Biochemist: The target is a DNA-binding MarR family transcriptional regulator from Bacteroidota: MKEKTIDYVLRATWMAVQKMYNEEAGKKGSTMATGFALISIDPEEGTSSTALGPKMGMEATSLSRTLKTMEEKGLIERKPNPLDGRGVIIHLTEFGKEMREFSKNVVLQFDEAVKEEVSPEELQTFKNVAHTILELINSKKIYNTEKIS

The starting binder is a nanobody, numbered sequentially along its chain: QVQLQESGGGLVQAGGSLRLSCATSTHPLSLANFAWFRQAPGKEREFVAVLDWLVGSTDYANSVKNRFTISRDNAKNTVYLQMNSLKPEDTAVYYCAARESDLGGLKSSEGYNWGQGTQVTVSS

The predicted pose of the binder on its target:
């Protein structure tokens, strides 16, 4: 029996989306990672550096490198956190706010293009399937066959 | 329009525990993030905890880390906030919040729909 595995479909789809996002961001000298970071930062109050990693799915060291590059490009500023002497608050510059809006539009254009080809019912089914897969993974039961020991 | 209903607030002594619940009339997968915020008298509303419903990732304000836990029950369309080791400084009206868009800041109040709030009072 020959059929694509669920892993192959997920990986192929996301890799294509990543390539497309990086190409589009590249038109303005940016990257997908930079765009997601910009979107995740509060444009008015800023966001603590420790809050950004989990939503982006990034390790602390990869996030640190992305933020350093963003600061060098004038997209963000780091300010001391007045409530936590060891933390910093990441604030968008005016250029950072412009690039944040560009990044949001890149995501929205993709989202709208897909919605024109796929019904709301199909999209809800897709989200339900993704949720079920994530719950199964998070239960840690896929490779752990000993339930009683 | 998202409808949110908090419950579980009350009076508790310092060091005690309380669990807040937030029921939603909207299917949770139609929403991107659920969060708890709080507002003490005379202060601005502040972020407490956030949960991404699809991915299941969570984050917390520094002041509540390791004491508060946000969680969910998908079958009941309910989000919880377990609050342990409560302090008088935790006294506030606690708000459940949800938003449809994933295109906002992690701890930002931007774009949230809000519940009515539930009072939590921690006596010393």
């Amino acid at each position: 029996m020959k059929e694509k595995t669920i892993d192959y479909v997920l990986r192929a789809t996301w890799m294509a989306v990543q390539k497309m996002y990086n190409e589009e961001a590249g038109k303005k000298g940016s990257t997908m990672a930079t765009g997601f970071a910009l979107i995740s930062i509060d444009p008015e109050e800023g966001t603590s550096s420790t809050a950004l990693g989990p939503k982006m799915g990034m390790e602390a060291t990869s996030l640190s490198r992305t933020l350093k590059t963003m600061e060098e490009k004038g997209l963000i500023e780091r300010k001391p956190n007045p409530l936590d002497g060891r933390g910093v608050i990441i604030h968008l510059t005016e250029f950072g706010k412009e690039m944040r809006e560009f990044s949001k539009n890149v995501v929205l254009q993709f989202d709208e293009a897909v919605k024109e080809e796929v019904s709301p019912e199909e999209l809800q089914t897709f989200k339900n399937v993704a949720h079920t897969i994530l719950e199964l993974i998070n239960s840690k039961k896929i490779y752990n066959t000993e339930k009683i020991s | 329009q998202v409808q949110l209903q908090e419950s579980g607030g009350g009076l508790v002594q310092a060091g005690g525990s309380l669990r807040l619940s937030c029921a939603t009339s909207t299917h949770p997968l139609s929403l991107a993030n659920f969060a708890w915020f709080r507002q003490a008298p005379g202060k601005e509303r502040e972020f407490v905890a956030v949960l991404d419903w699809l991915v299941g990732s969570t984050d917390y304000a520094n002041s509540v880390k390791n004491r508060f836990t946000i969680s969910r029950d998908n079958a009941k369309n309910t989000v919880y906030l377990q609050m342990n080791s409560l302090k008088p400084e935790d006294t506030a009206v606690y708000y459940c919040a949800a938003r449809e868009s994933d295109l906002g800041g992690l701890k930002s109040s931007e774009g949230y729909n809000w519940g009515q709030g539930t009072q939590v009072t921690v006596s010393s």

How does it sit?

Structural biologist: In CDR3, L103 nestles against the target's I39, K104, V107 and L108, while L106 rests on target K55. Binder S108 hydrogen-bonds to target D42, and binder E110 forms a salt bridge with target R100. L29 in CDR1, L54 in CDR2 and framework N74 gather around target H131. These structures and all effects on binding are a model's presumably reasonable guesses, not measurements.

Biochemist: What does L54N do?

Structural biologist: It is predicted to diminish binding sharply. The leucine lies against target H131 and L134, and with asparagine the nanobody cannot be reliably placed. Losing nonpolar surface against that helix is a plausible cause.

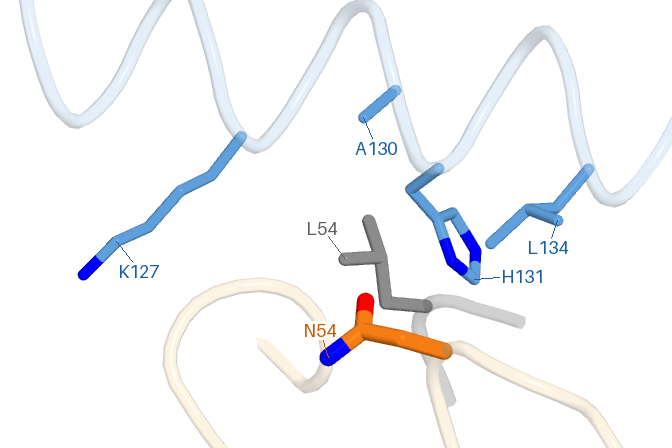
L54N beside target K127, A130, H131 and L134, with the old side chain gray, the new one orange and target residues blue. Dashes in these pictures mark polar contacts in a single prediction; the text goes by what most predictions agree on, which may be fewer bonds.

Biochemist: And D102R with S109T, in CDR3?

Structural biologist: The pair is computed to be highly unfavorable. Binder D102 has no consistent partner and S109 only grazes target D42, yet the variant has no dependable pose. Those sparse contacts don't explain the loss.

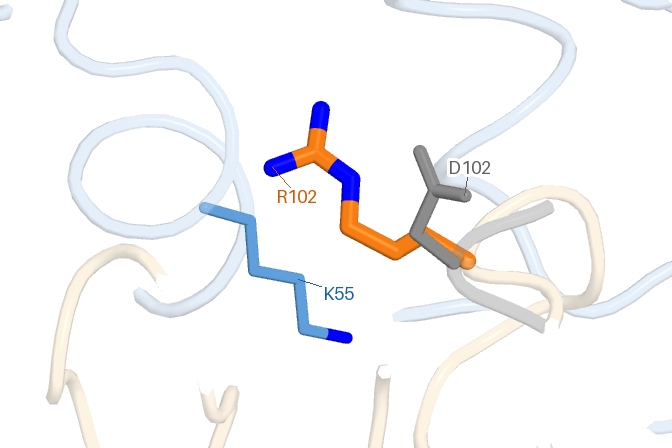
D102R near target K55.

Biochemist: How about N33A in CDR1 with G104F in CDR3?

Structural biologist: That variant is far inferior by the score. Binder N33 makes no lasting contact, while G104 skims target I39, K55 and R100. No convincing placement remains afterward. A phenyl ring may be too bulky there, though N33A could also be responsible.

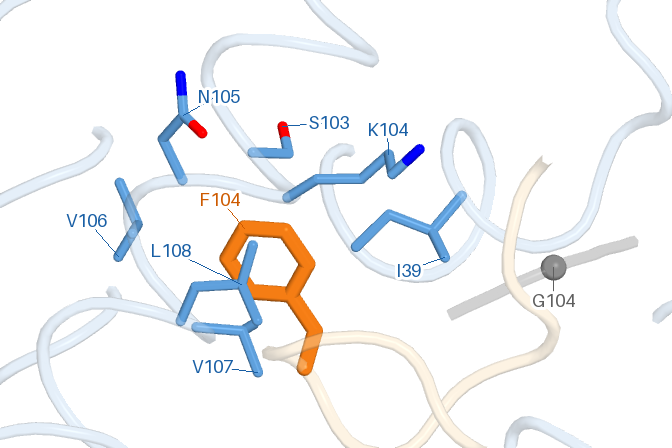
G104F, with the variant laid onto the earlier design's pose, beside target I39, K104, V107 and L108.

Biochemist: What about K107L in CDR3?

Structural biologist: It is predicted to be roughly neutral, and the baseline stays. Lysine brushes target S48 and A51, and leucine brushes only A51, so little seems to be gained or lost.

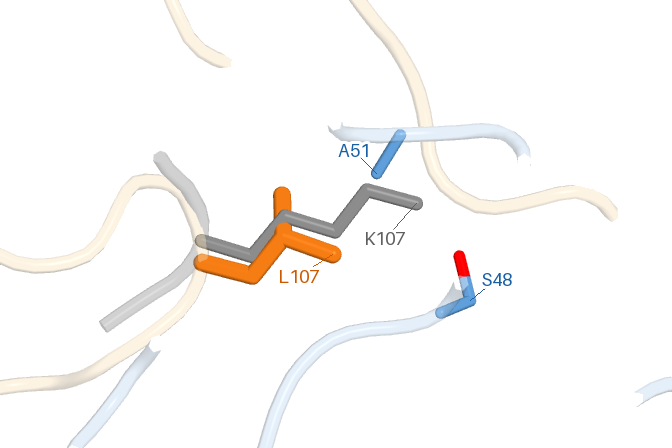
K107L beside target S48 and A51.

Biochemist: And G104E?

Structural biologist: It is predicted to be deleterious. Glutamate replaces glycine's faint contacts with a salt bridge to target K104, but binder E110 loses its bridge to target R100, and S108 its packing against target D42. The new charge pair apparently costs more than it brings.

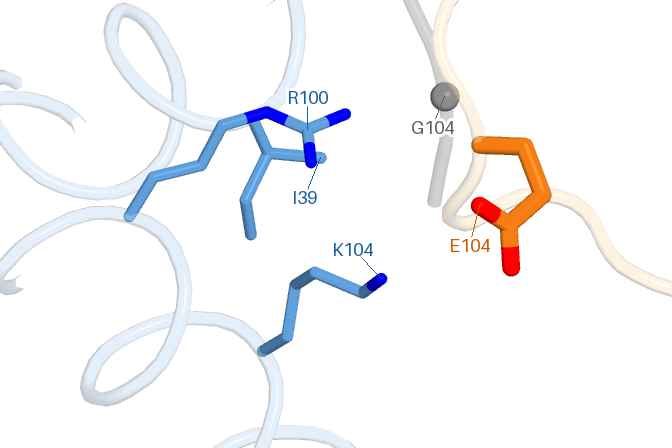
G104E among target I39, R100 and K104.

Biochemist: What happens with K107R?

Structural biologist: It is predicted to boost binding and joins the baseline. Arginine settles against target A51, which lysine hardly reaches, and binder E110 gains contact with target P43. The broad, flat guanidinium group may cover this helix surface better than lysine or leucine can.

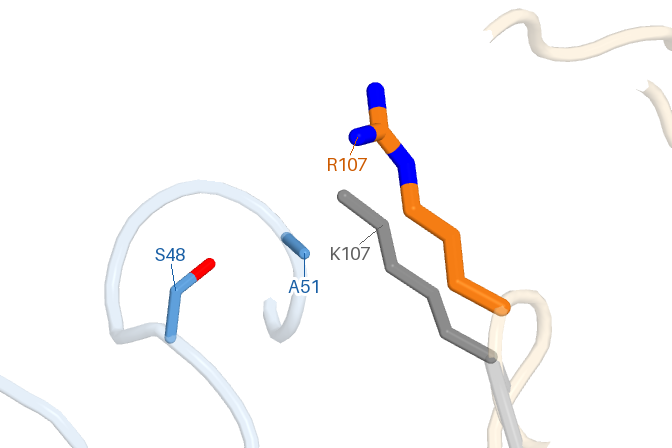
K107R beside target S48 and A51.

Biochemist: How do L29Y and L54I fare together?

Structural biologist: They are computed to be very unfavorable. Tyrosine keeps target H131 and adds N128. Isoleucine, however, only grazes target L134, whereas L54 contacts A130, H131 and L134 and hydrogen-bonds to H131 through its backbone. The nanobody shifts, gaining salt bridges to target K55 and E45 but losing its hold on D42 and P43. Neither edit can be blamed alone.

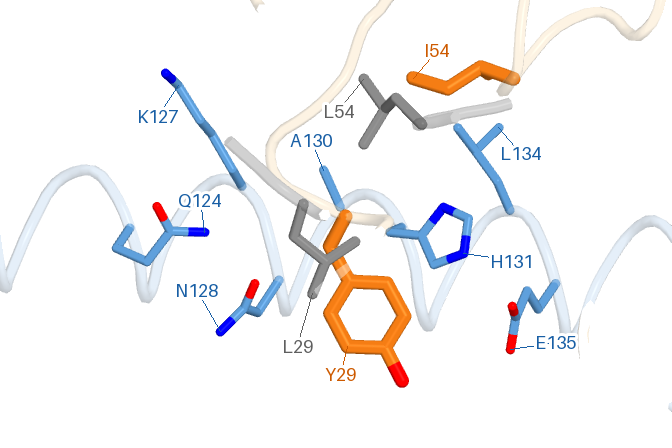
L29Y and L54I near target N128, A130, H131 and L134.

Biochemist: And L103Y?

Structural biologist: It is predicted to diminish binding greatly. Leucine sits against the target's nonpolar I39, V107 and L108, while tyrosine rests on target K104 in a shifted pose. A backbone hydrogen bond to target I39 appears, but binder L54 loses its packing on target H131, and E110 on target P43. The patch probably accommodates a large, polar-tipped ring poorly.

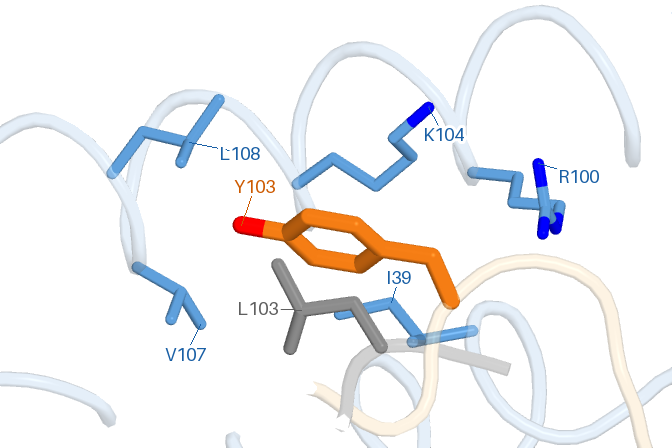
L103Y among target I39, R100, K104, V107 and L108.

Biochemist: What does G104A give?

Structural biologist: A variant superior by the score, so the baseline now carries G104A and K107R. Glycine's glancing contacts give way to a hydrogen bond from the alanine backbone to target K55. A methyl group may steady the loop without the bulk of phenylalanine or the charge of glutamate.

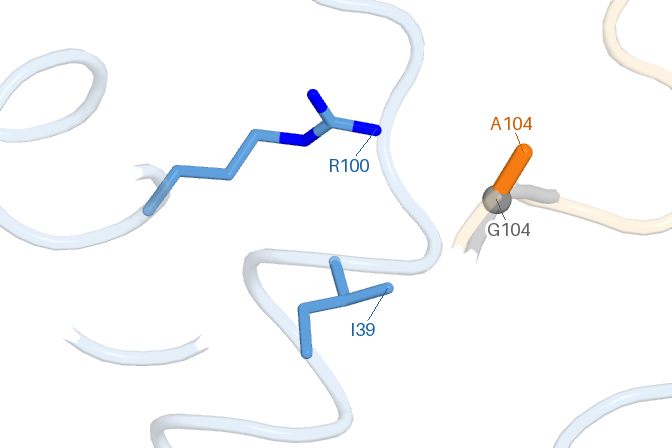
G104A beside target I39 and R100.

Biochemist: How about S108Q?

Structural biologist: It is predicted to be strongly deleterious. Glutamine touches target D42 and P43 but lacks serine's hydrogen bond to D42. Binder R107 also leaves target A51, and E110 leaves target P43. Serine's short reach seems to suit this target loop.

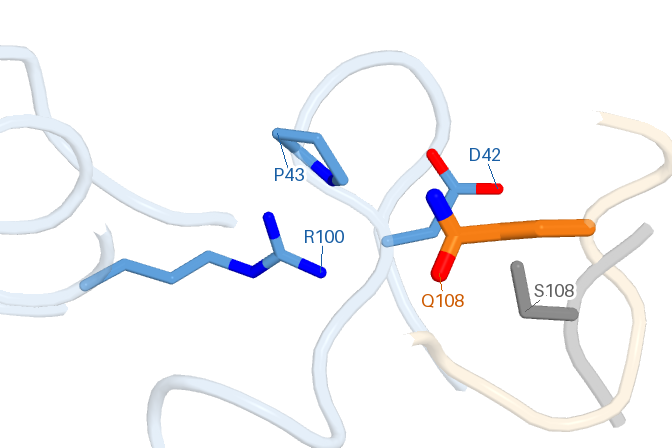
S108Q near target D42, P43 and R100.

Biochemist: And L106F with E110Q?

Structural biologist: Together they are much inferior by the score. Phenylalanine still leans on target K55, but glutamine keeps neither the glutamate's salt bridges to target R100 and K104 nor its contact with P43. The pose moves, and binder R107 and S108 lose their partners. Removing the charge is a likely cause, though it isn't isolated.

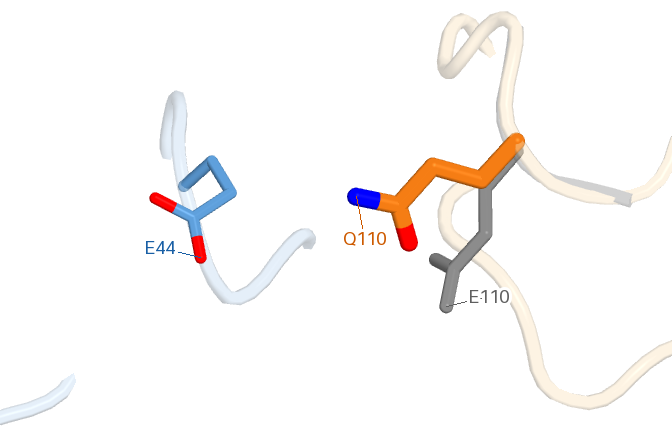
E110Q near target E44, with the old binder laid onto the new pose.

Biochemist: What about L54N with G56S, both in CDR2?

Structural biologist: The combination is computed to be favorable, and both enter the baseline. N54 keeps target L134 but gives up H131, and S56 brushes target N138 where glycine had no regular partner. Binder W53 now lies against target K127 and A130, with a backbone hydrogen bond to H131. The loop may rearrange so that tryptophan takes over from leucine. L54N alone is highly unfavorable in the starting design, so context matters, but the difference could involve G56S, the two CDR3 edits, or all three.

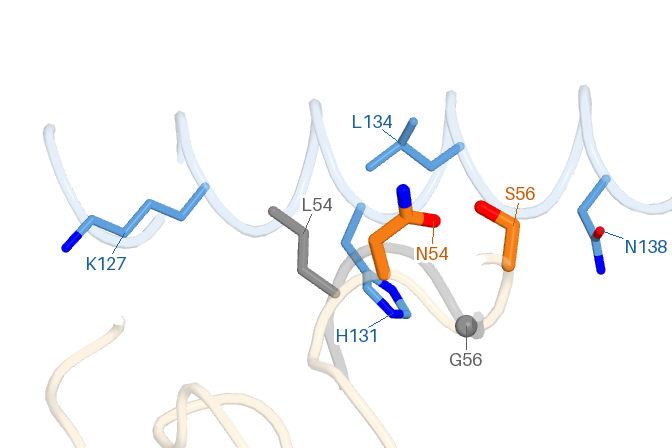
L54N and G56S beside target K127, H131, L134 and N138.

Biochemist: And W53Q?

Structural biologist: It is predicted to diminish binding severely. Tryptophan spans target K127, A130, H131 and L134, whereas glutamine scarcely meets H131, and binder N54 loses target L134 too. This helix face appears to need the indole's broad surface.

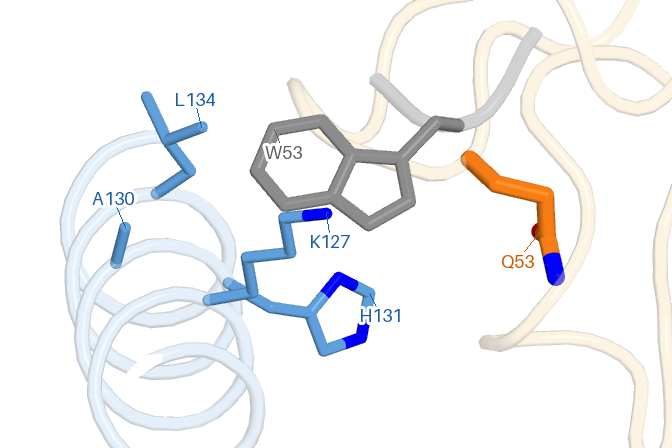
W53Q beside target K127, A130, H131 and L134.

Biochemist: What comes of L103E with S108R?

Structural biologist: They are predicted to be highly deleterious. The baseline has L103 on the target's nonpolar patch and S108 bonded to target D42, but the variant has no trustworthy pose. Burying a carboxylate could be costly, as could crowding D42 with a long side chain.

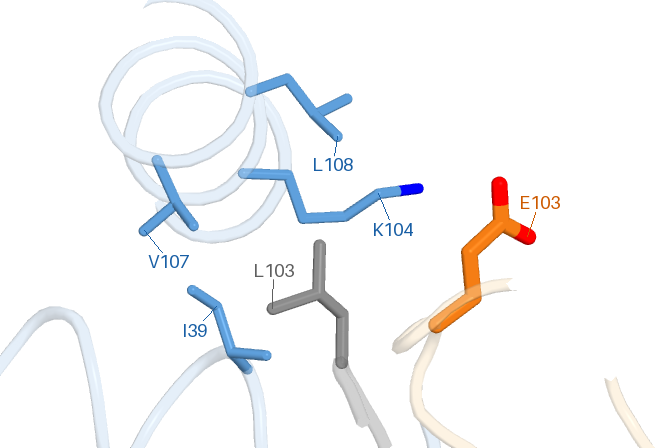
L103E among target I39, K104, V107 and L108.

Biochemist: And L103M with S108F?

Structural biologist: That pair is far inferior by the score. The same two anchors change, and again the placement is uncertain. Methionine is nonpolar but more flexible than leucine, and a phenyl ring cannot make serine's hydrogen bond. Either could matter.

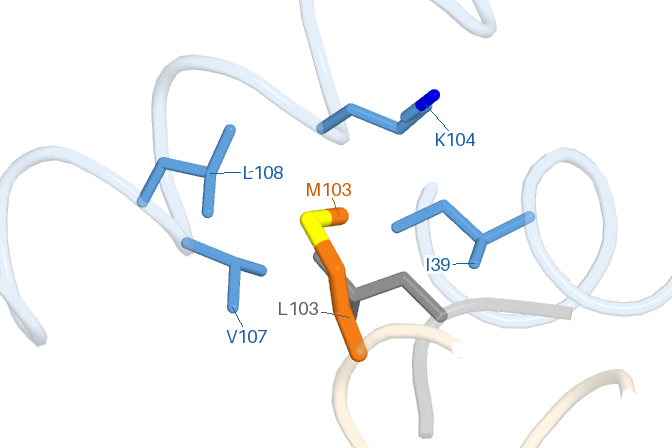
L103M among target I39, K104, V107 and L108.

Biochemist: How does L103F do?

Structural biologist: It is computed to be strongly unfavorable. Phenylalanine keeps leucine's partners and adds a backbone hydrogen bond to target R100, but the nanobody moves. Binder S30 and L31 gain contacts, while L29 leaves target H131 and S108 leaves target D42. Fitting the ring seems to displace other anchors.

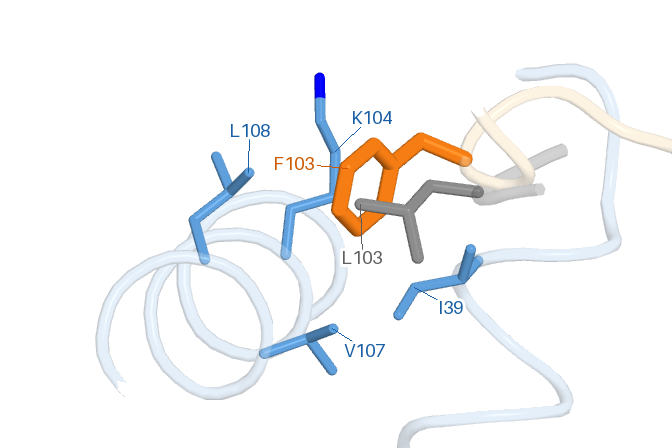
L103F among target I39, K104, V107 and L108.

Biochemist: And L103I?

Structural biologist: It is predicted to diminish binding substantially. Isoleucine retains target K104, V107 and L108 but misses I39, and the binder's contacts with target D42 and P43 go as well. Branching nearer the backbone probably spoils the fit despite the similar size.

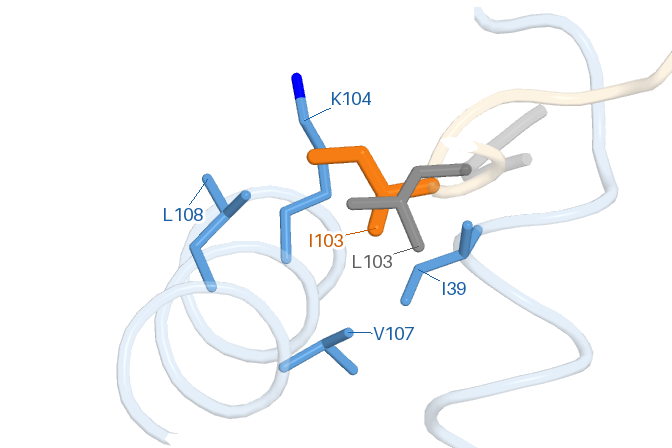
L103I among target I39, K104, V107 and L108.

Biochemist: What about G105N in CDR3?

Structural biologist: It is inferior by the score. Glycine only skims target I39 and S40, while asparagine presses against S40 and hydrogen-bonds to its backbone. Binder S108 loses its packing on target D42, however, which suggests the added side chain disturbs the loop.

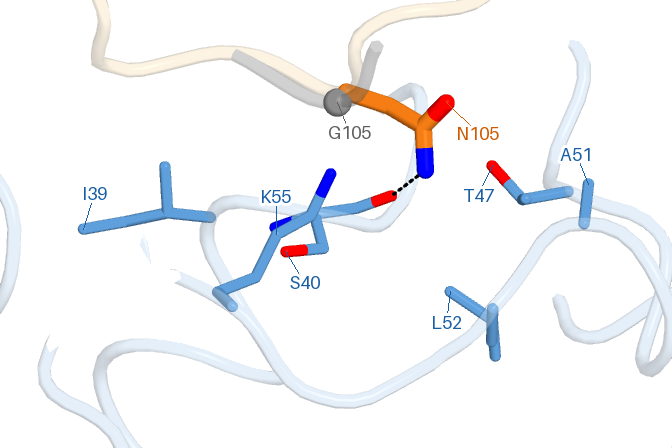
G105N near target I39, S40, A51 and K55.

Biochemist: Which design is best overall?

Structural biologist: The one carrying L54N, G56S, G104A and K107R, which is far superior to the start by the score and has a confidently predicted interface: QVQLQESGGGLVQAGGSLRLSCATSTHPLSLANFAWFRQAPGKEREFVAVLDWNVSSTDYANSVKNRFTISRDNAKNTVYLQMNSLKPEDTAVYYCAARESDLAGLRSSEGYNWGQGTQVTVSS

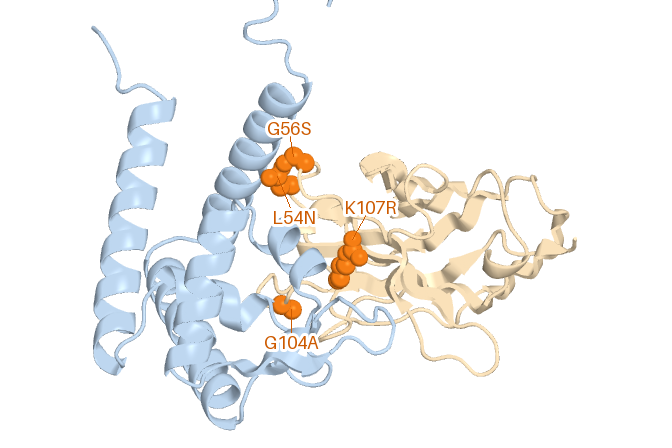
The final complex, with the target pale blue, the binder pale orange and side chains that differ from the start as orange spheres.

Biochemist: So what does this target want from a binder?

Structural biologist: In CDR3, the predictions favor leucine at 103 against target I39, K104, V107 and L108, and a short hydrogen-bonding serine at 108 for target D42. They also favor alanine at 104, glycine at 105, arginine at 107 against target A51, and probably a negative charge at 110 facing target R100 and K104. In CDR2, they favor tryptophan at 53 across the target helix bearing H131, with N54 and S56 taken as a pair.

They argue against rings or beta-branching at binder position 103, a longer side chain at 108, anything much bigger than alanine at 104, and new contacts that come at the expense of the hold on target D42 and P43.